# Refining a nanobody against an archaeal PUA domain protein

The target is a PUA domain-containing protein from a Candidatus Bathyarchaeota archaeon: MTKISKRHFLKGKETQKLMDEISKNTKIQMRNILGRKPKIELINFDETRIFIVESKALFAFYKKSWIPTLIFEEALNLMPKIIVDMGAVPHVCNGADIMAPGIVEVEGKFQEGDLVTILDEKYKKSIAVGVALKGSEEIVRTKRGKVVKNIHFVGDKLWKFIKSLR

The starting binder is a 118-residue nanobody: EVQLVESGGGLVQPGGSLRLSCAASDYANRIFLIGWYRQAPGKGREFVAAILVGGVTFYADSVKGRFTISRDNSKNTVYLQMNSLRAEDTAVYYCAAETFRSSGGDYWGQGTQVTVSS

The two are predicted to dock like this:
Amino acid sequence: MTKISKRHFLKGKETQKLMDEISKNTKIQMRNILGRKPKIELINFDETRIFIVESKALFAFYKKSWIPTLIFEEALNLMPKIIVDMGAVPHVCNGADIMAPGIVEVEGKFQEGDLVTILDEKYKKSIAVGVALKGSEEIVRTKRGKVVKNIHFVGDKLWKFIKSLR
Amino acid sequence: EVQLVESGGGLVQPGGSLRLSCAASDYANRIFLIGWYRQAPGKGREFVAAILVGGVTFYADSVKGRFTISRDNSKNTVYLQMNSLRAEDTAVYYCAAETFRSSGGDYWGQGTQVTVSS
């Protein structure tokens, strides 16, 4: 069973450093979404750092990556998107990396190492956040192999924790 | 708007079984997943199990092997079969639905009490 080891509110300086770090890693100006002085609570959860904004776990440092969580819809909507066929959805939601044959559409521009959100083809639901292994122009020409490393997905430990906080 | 109605709670002896039901309203085709959560007195809410559209299931470690979640799409109903019940399973059980466009959060039922006591 996973246990919370530390929980506290960030001080103003820590908050600004976090906002800068998340903005850099997502390439999104988080202050435009959350305001300039949000109250942020940090929860340590195993080796994961989870950041609570107004009772919602919107950010995490998870699997060595700074990411928005799957409940931070405003950030996810601004991220580049990899749309996968419906057959890929169960595999993605079981932790599988995204393979080129499963991709039906790529939206937005990104480079290798950038964060992307993974959407289902039918309803465009964000089901995962991953790290691109190829840039947006290269990925559309790729016919096989792994193209996105799956970091955070519906059903993972982080997702289960987030859903319990609601 | 999705409405959820839980049923099937009650009092049961340790080692016994219960089957919970979560019936969804006419908007069930817009549901991405339905999950079960529980809250014991004096404790925080805990994830129990969930089932996605398409049938993929997830379980908390504490219930794996004892609980089974399933869905009958023709009745817009999700079931939680709870076997080998223990005192620590005593809680109010809630079902919650996440739709494909859940920008405002999940839809929650009112809860059903499960009490495991000799």

Numbering is sequential along each chain and follows no antibody scheme. Every structure and effect on binding here is computed by a predictive model, and none is measured.

The site mixes hydrophobic surface with lysines. On one side, binder F32 and F100 meet a patch formed by target Y123, K125, I127 and V154. On the other, binder L33, Y37 and F47 lie along the target helix bearing W159, K160 and K163. CDR2 reaches target P90 and C93, while binder E98 and D106 supply salt bridges.

## Round 1: A50L+F100I

Introduced into the binder, A50L+F100I gives a predicted affinity that is severely compromised. In CDR2, leucine presses against target W159, which alanine only grazed. In CDR3, isoleucine keeps target Y123 but gives up K125. Either crowding or loss of the ring could be responsible, and the starting design remains the current lead.

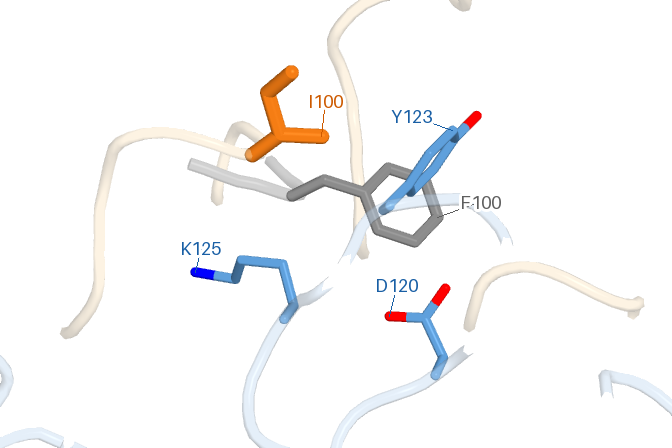
F100I beside target D120, Y123 and K125, with the old side chain gray, the new one orange and target residues blue. The close-ups each come from a single predicted structure, whose polar contacts are dashed; the description keeps to bonds found in a majority of the models.

## Round 2: S103R+D106W

Note on S103R+D106W: predicted binding goes down. Binder position 103 loses its backbone hydrogen bond to target E73. The tryptophan lies against target W159 and K163 and hydrogen-bonds to the latter's backbone, but the aspartate's salt bridge is gone. The new packing may not repay those polar losses, and neither change stays.

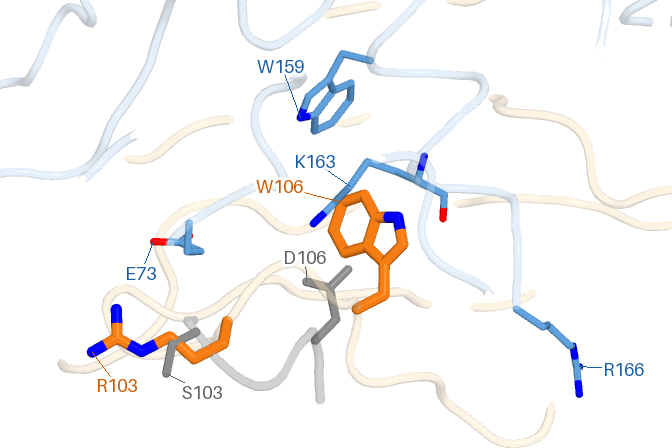
S103R and D106W with target E73, W159, K163 and R166.

## Round 3: F32W

The verdict on F32W is improved binding in the model. The larger CDR1 ring still touches target K125 and I127, and exchanges V154 for Y123. An indole plausibly covers this loop and strand more fully. This becomes the current lead.

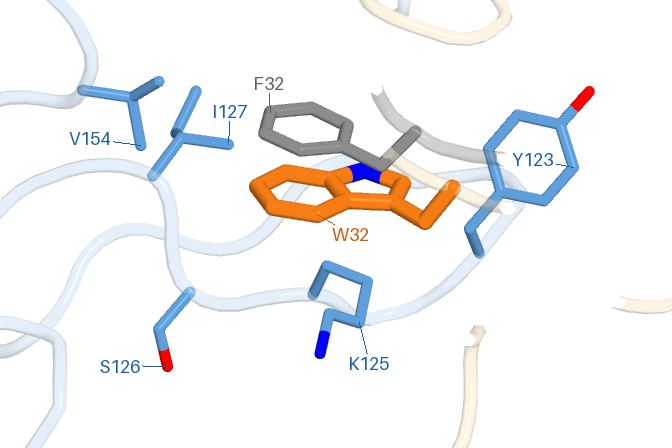
F32W among target Y123, K125, S126, I127 and V154.

## Round 4: F100Y

Honestly, the F100Y mutant looks like a wash in the prediction. Tyrosine touches target K125 as well as Y123, and binder D106 pairs with target R166. However, binder E98 and T99 lose their polar links to K125. The gains and losses may cancel, so phenylalanine stays.

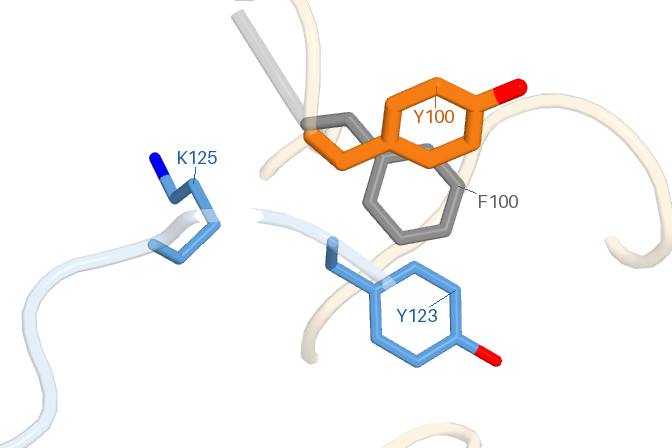
F100Y with target Y123 and K125.

## Round 5: A50T

Introduce A50T and what you get is a decline in predicted binding. Like leucine earlier, threonine turns a glancing contact with target W159 into a full one. I infer that there is little room here, so more contact need not mean a better fit. Alanine stays.

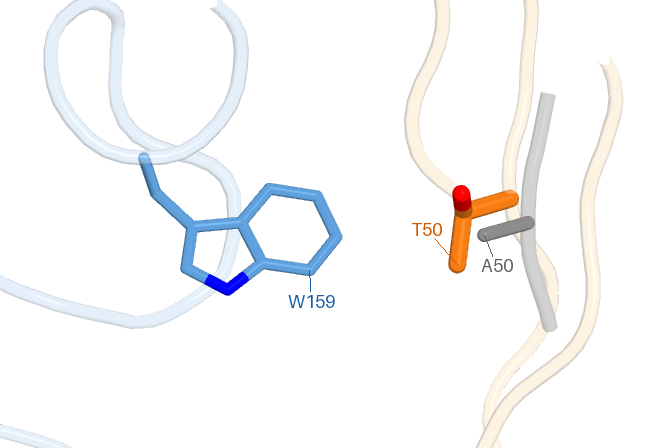
A50T next to target W159.

## Round 6: F58N

In the current lead, F58N gives a modelled affinity that is badly compromised, and it is dropped. The CDR2 phenylalanine rests on target C93, V154 and G155. With asparagine the binder cannot be placed reliably, so there are no new contacts to read. A polar amide probably suits this surface poorly.

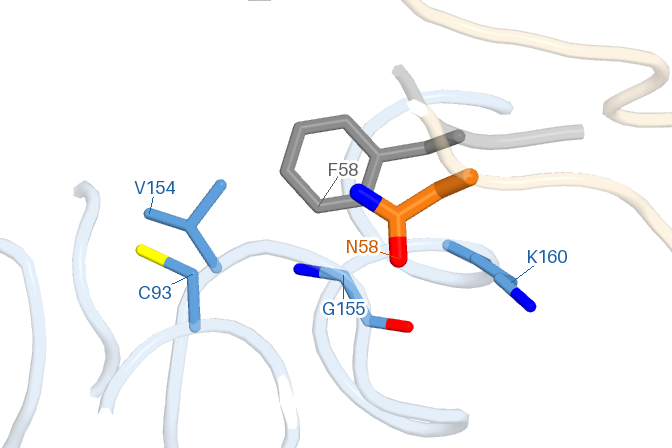
F58N with target C93, V154, G155 and K160.

## Round 7: G54I

With G54I, computed binding goes up. Glycine makes no lasting contact, whereas isoleucine extends from CDR2 onto target V89 and P90. Burying that hydrophobic surface is the likely gain. The current lead now carries F32W+G54I.

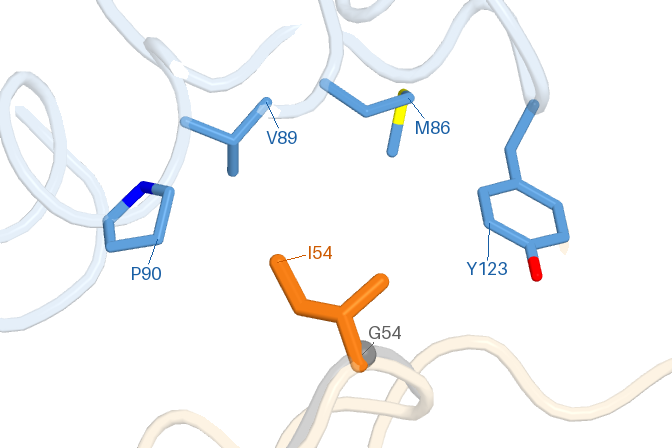
G54I with target M86, V89, P90 and Y123.

## Round 8: G104L

The predicted verdict on G104L is essentially unchanged binding. Neither glycine nor leucine engages the target consistently from this CDR3 position. Binder E98 loses its salt bridge to target K125, apparently at little cost. The change is not kept.

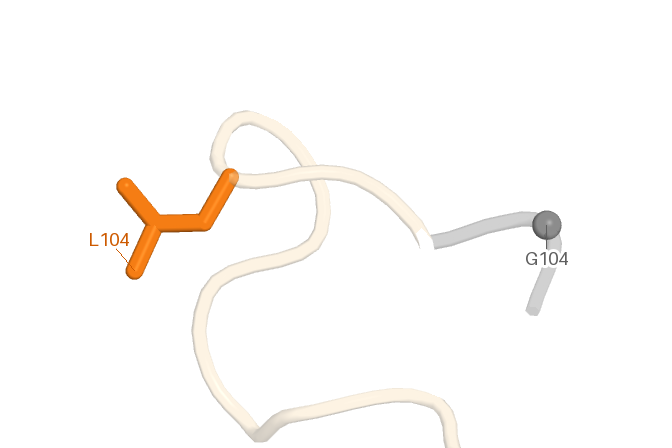
G104L, with the old binder laid onto the new pose and no target residue near enough to draw.

## Round 9: G104K

Frankly, the modelled G104K mutant looks no different from the current lead, which stands. Lysine finds no stable partner on the target, just as glycine finds none.

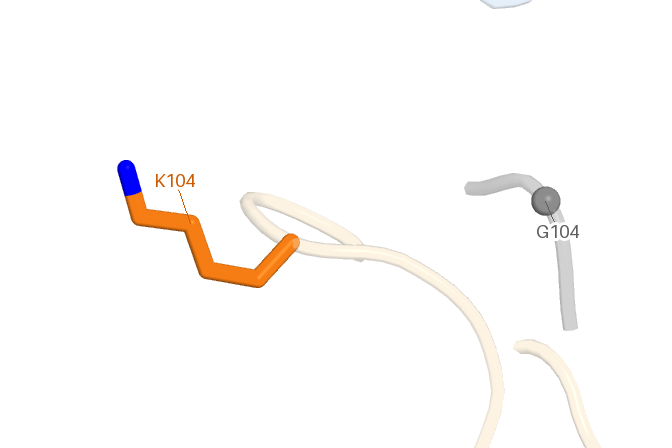
G104K, with the old binder superposed on the new pose and no target residue within drawing range.

## Round 10: F100W

Introduce F100W and you get no real shift in expected binding. In the current lead, phenylalanine touches target Y123 and K125, and tryptophan touches the same pair. The extra ring seems to add nothing and is not kept.

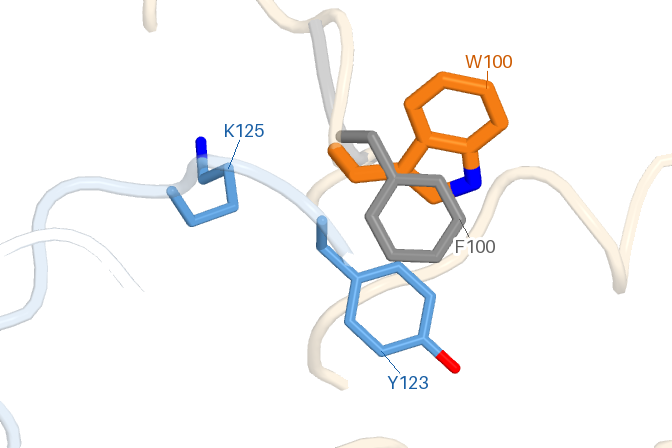
F100W beside target Y123 and K125.

## Round 11: R101Q

Placed in CDR3, R101Q leaves predicted affinity about where it was. Neither side chain holds a contact with the target, which probably explains why removing the charge matters so little. The current lead stands.

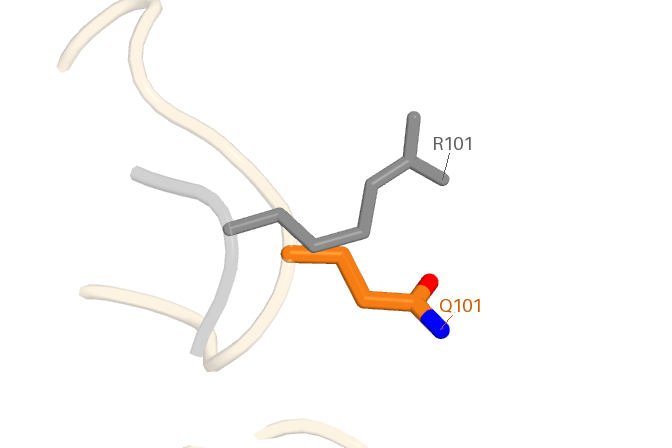
R101Q, with no target residue close enough to show.

## Round 12: G104R

Note on G104R: computed binding stays put. Where glycine has no partner, arginine brings its positive charge near target K56. Any repulsion appears too weak to matter, and glycine stays.

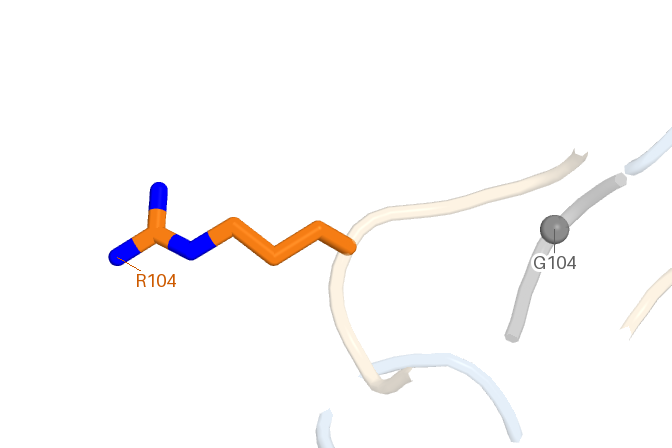
G104R, with the old binder overlaid on the new pose and no target residue near enough to draw.

## Round 13: W32G+G104Y

The verdict on W32G+G104Y is sharply reduced binding in the prediction, and both are discarded. The current lead's tryptophan spans target D120, Y123, K125 and I127, while glycine merely brushes K125. The new tyrosine only skims target E73. Given how tolerant binder position 104 has been, I suspect the missing indole, though this pair cannot establish that.

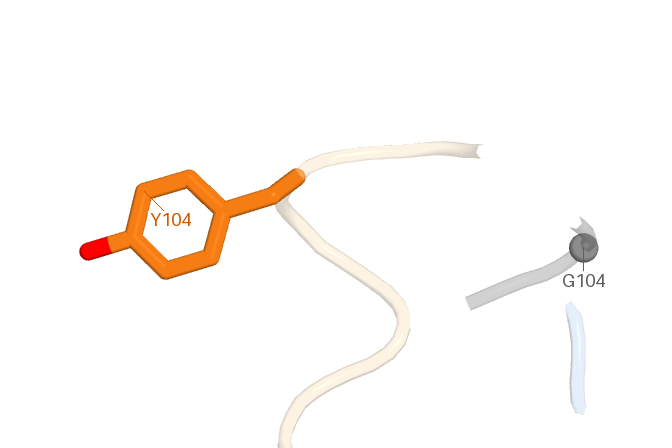
G104Y, with the old binder laid onto the new pose and no target residue within drawing range.

## Round 14: W32H

Honestly, the W32H mutant looks like a big step backward in the model. Histidine retains target K125 but loses D120, Y123 and I127. A smaller, more polar ring apparently cannot span the patch, so tryptophan stays.

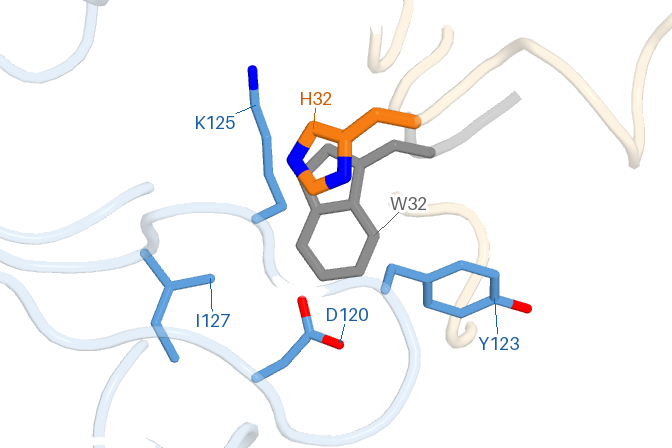
W32H with target D120, Y123, K125 and I127.

## Round 15: E98Q

Introduce E98Q and what you get is a steep decline in predicted binding. This CDR3 glutamate forms salt bridges with target K125 and K163, whereas glutamine makes only faint contact with them and with E73. The two side chains are similar in shape, which points to charge as the cause. Glutamate stays.

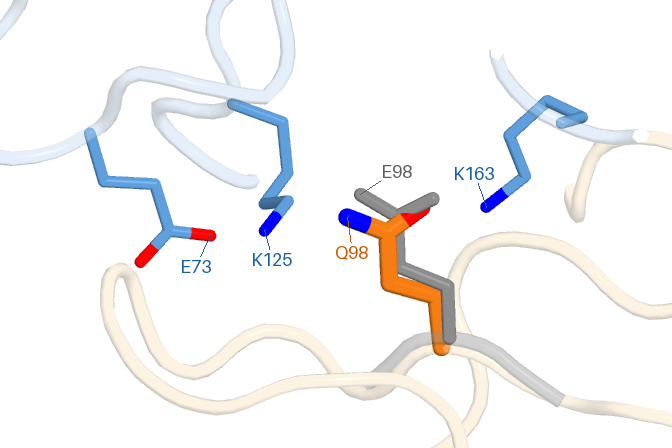
E98Q among target E73, K125 and K163.

## Round 16: L33E+F58V

Introduced together, L33E+F58V gives a predicted affinity that is improved, and both join the current lead. In CDR1, glutamate preserves leucine's packing against target W159 and adds a salt bridge to K163. Valine keeps target G155 but trades C93 and V154 for W159 and K160. Binder Y37 also gains a hydrogen bond to target R166.

Unlike asparagine, valine keeps binder position 58 hydrophobic, which may be why it is tolerated. Neither change is tried alone, so the credit cannot be divided.

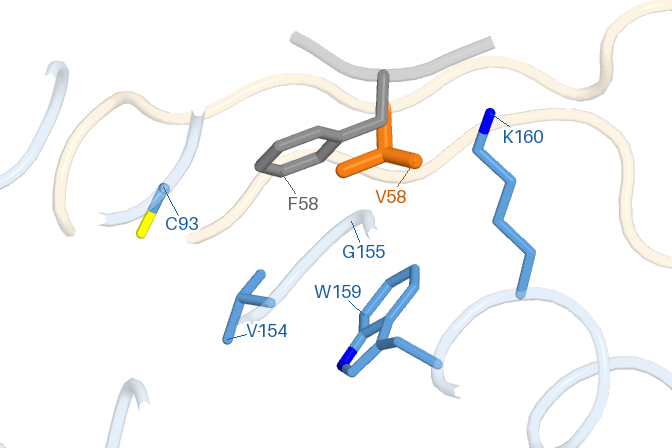
F58V with target C93, V154, G155, W159 and K160.

## Round 17: E33R

With E33R, modelled binding goes down sharply, and glutamate stays. The variant has no dependable docking geometry, so its contacts cannot explain the result. Presumably arginine replaces the attraction to target K163 with repulsion, while adding bulk beside W159.

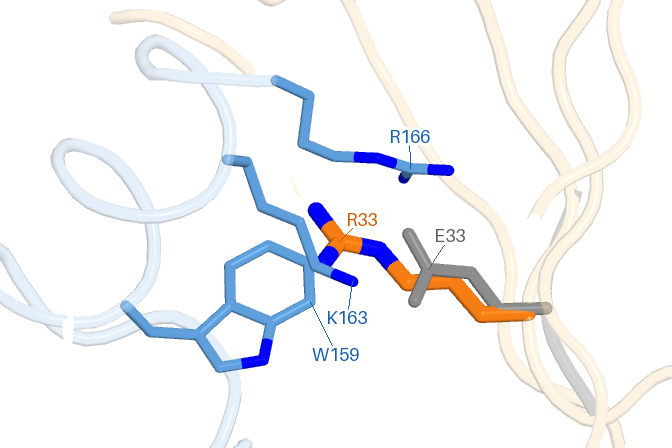
E33R laid onto the earlier design's pose, with target W159, K163 and R166.

## What this target wants

The best design carries F32W+L33E+G54I+F58V and is predicted to bind far better than the start, with a confidently modelled interface: EVQLVESGGGLVQPGGSLRLSCAASDYANRIWEIGWYRQAPGKGREFVAAILVIGVTVYADSVKGRFTISRDNSKNTVYLQMNSLRAEDTAVYYCAAETFRSSGGDYWGQGTQVTVSS

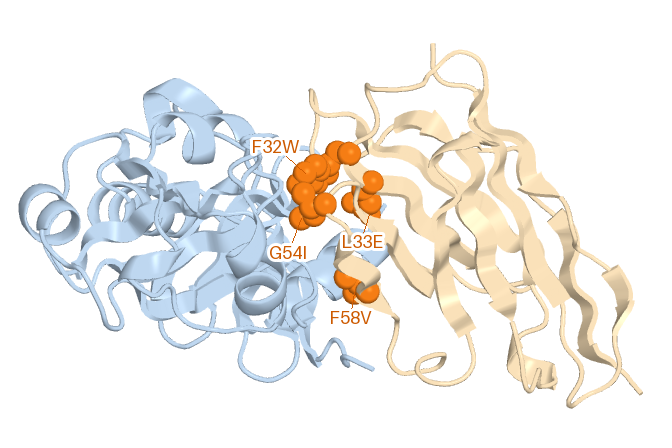
The final complex, with the target pale blue, the binder pale orange and side chains that differ from the start as orange spheres.

The predictions favor a broad aromatic at binder position 32, where tryptophan covers target Y123, K125 and I127. They also favor a hydrophobic side chain at 54, where isoleucine ends up against target M86, V89, D120 and Y123. Binder framework residues Y37 and F47 lie along the target's C-terminal helix, though neither is varied.

The target's lysines appear to call for acids, with binder E33 and E98 both pairing with K163. The second bridge from E98, to target K125, seems more expendable, since variants that lose it fare about the same.

Elsewhere in the binder, the predictions favor keeping 50 small, 58 hydrophobic and probably 100 aromatic, while the changes tried alone at 101 and 104 offer nothing. They argue against shrinking 32, neutralizing 98, making 58 polar or placing a positive charge at 33.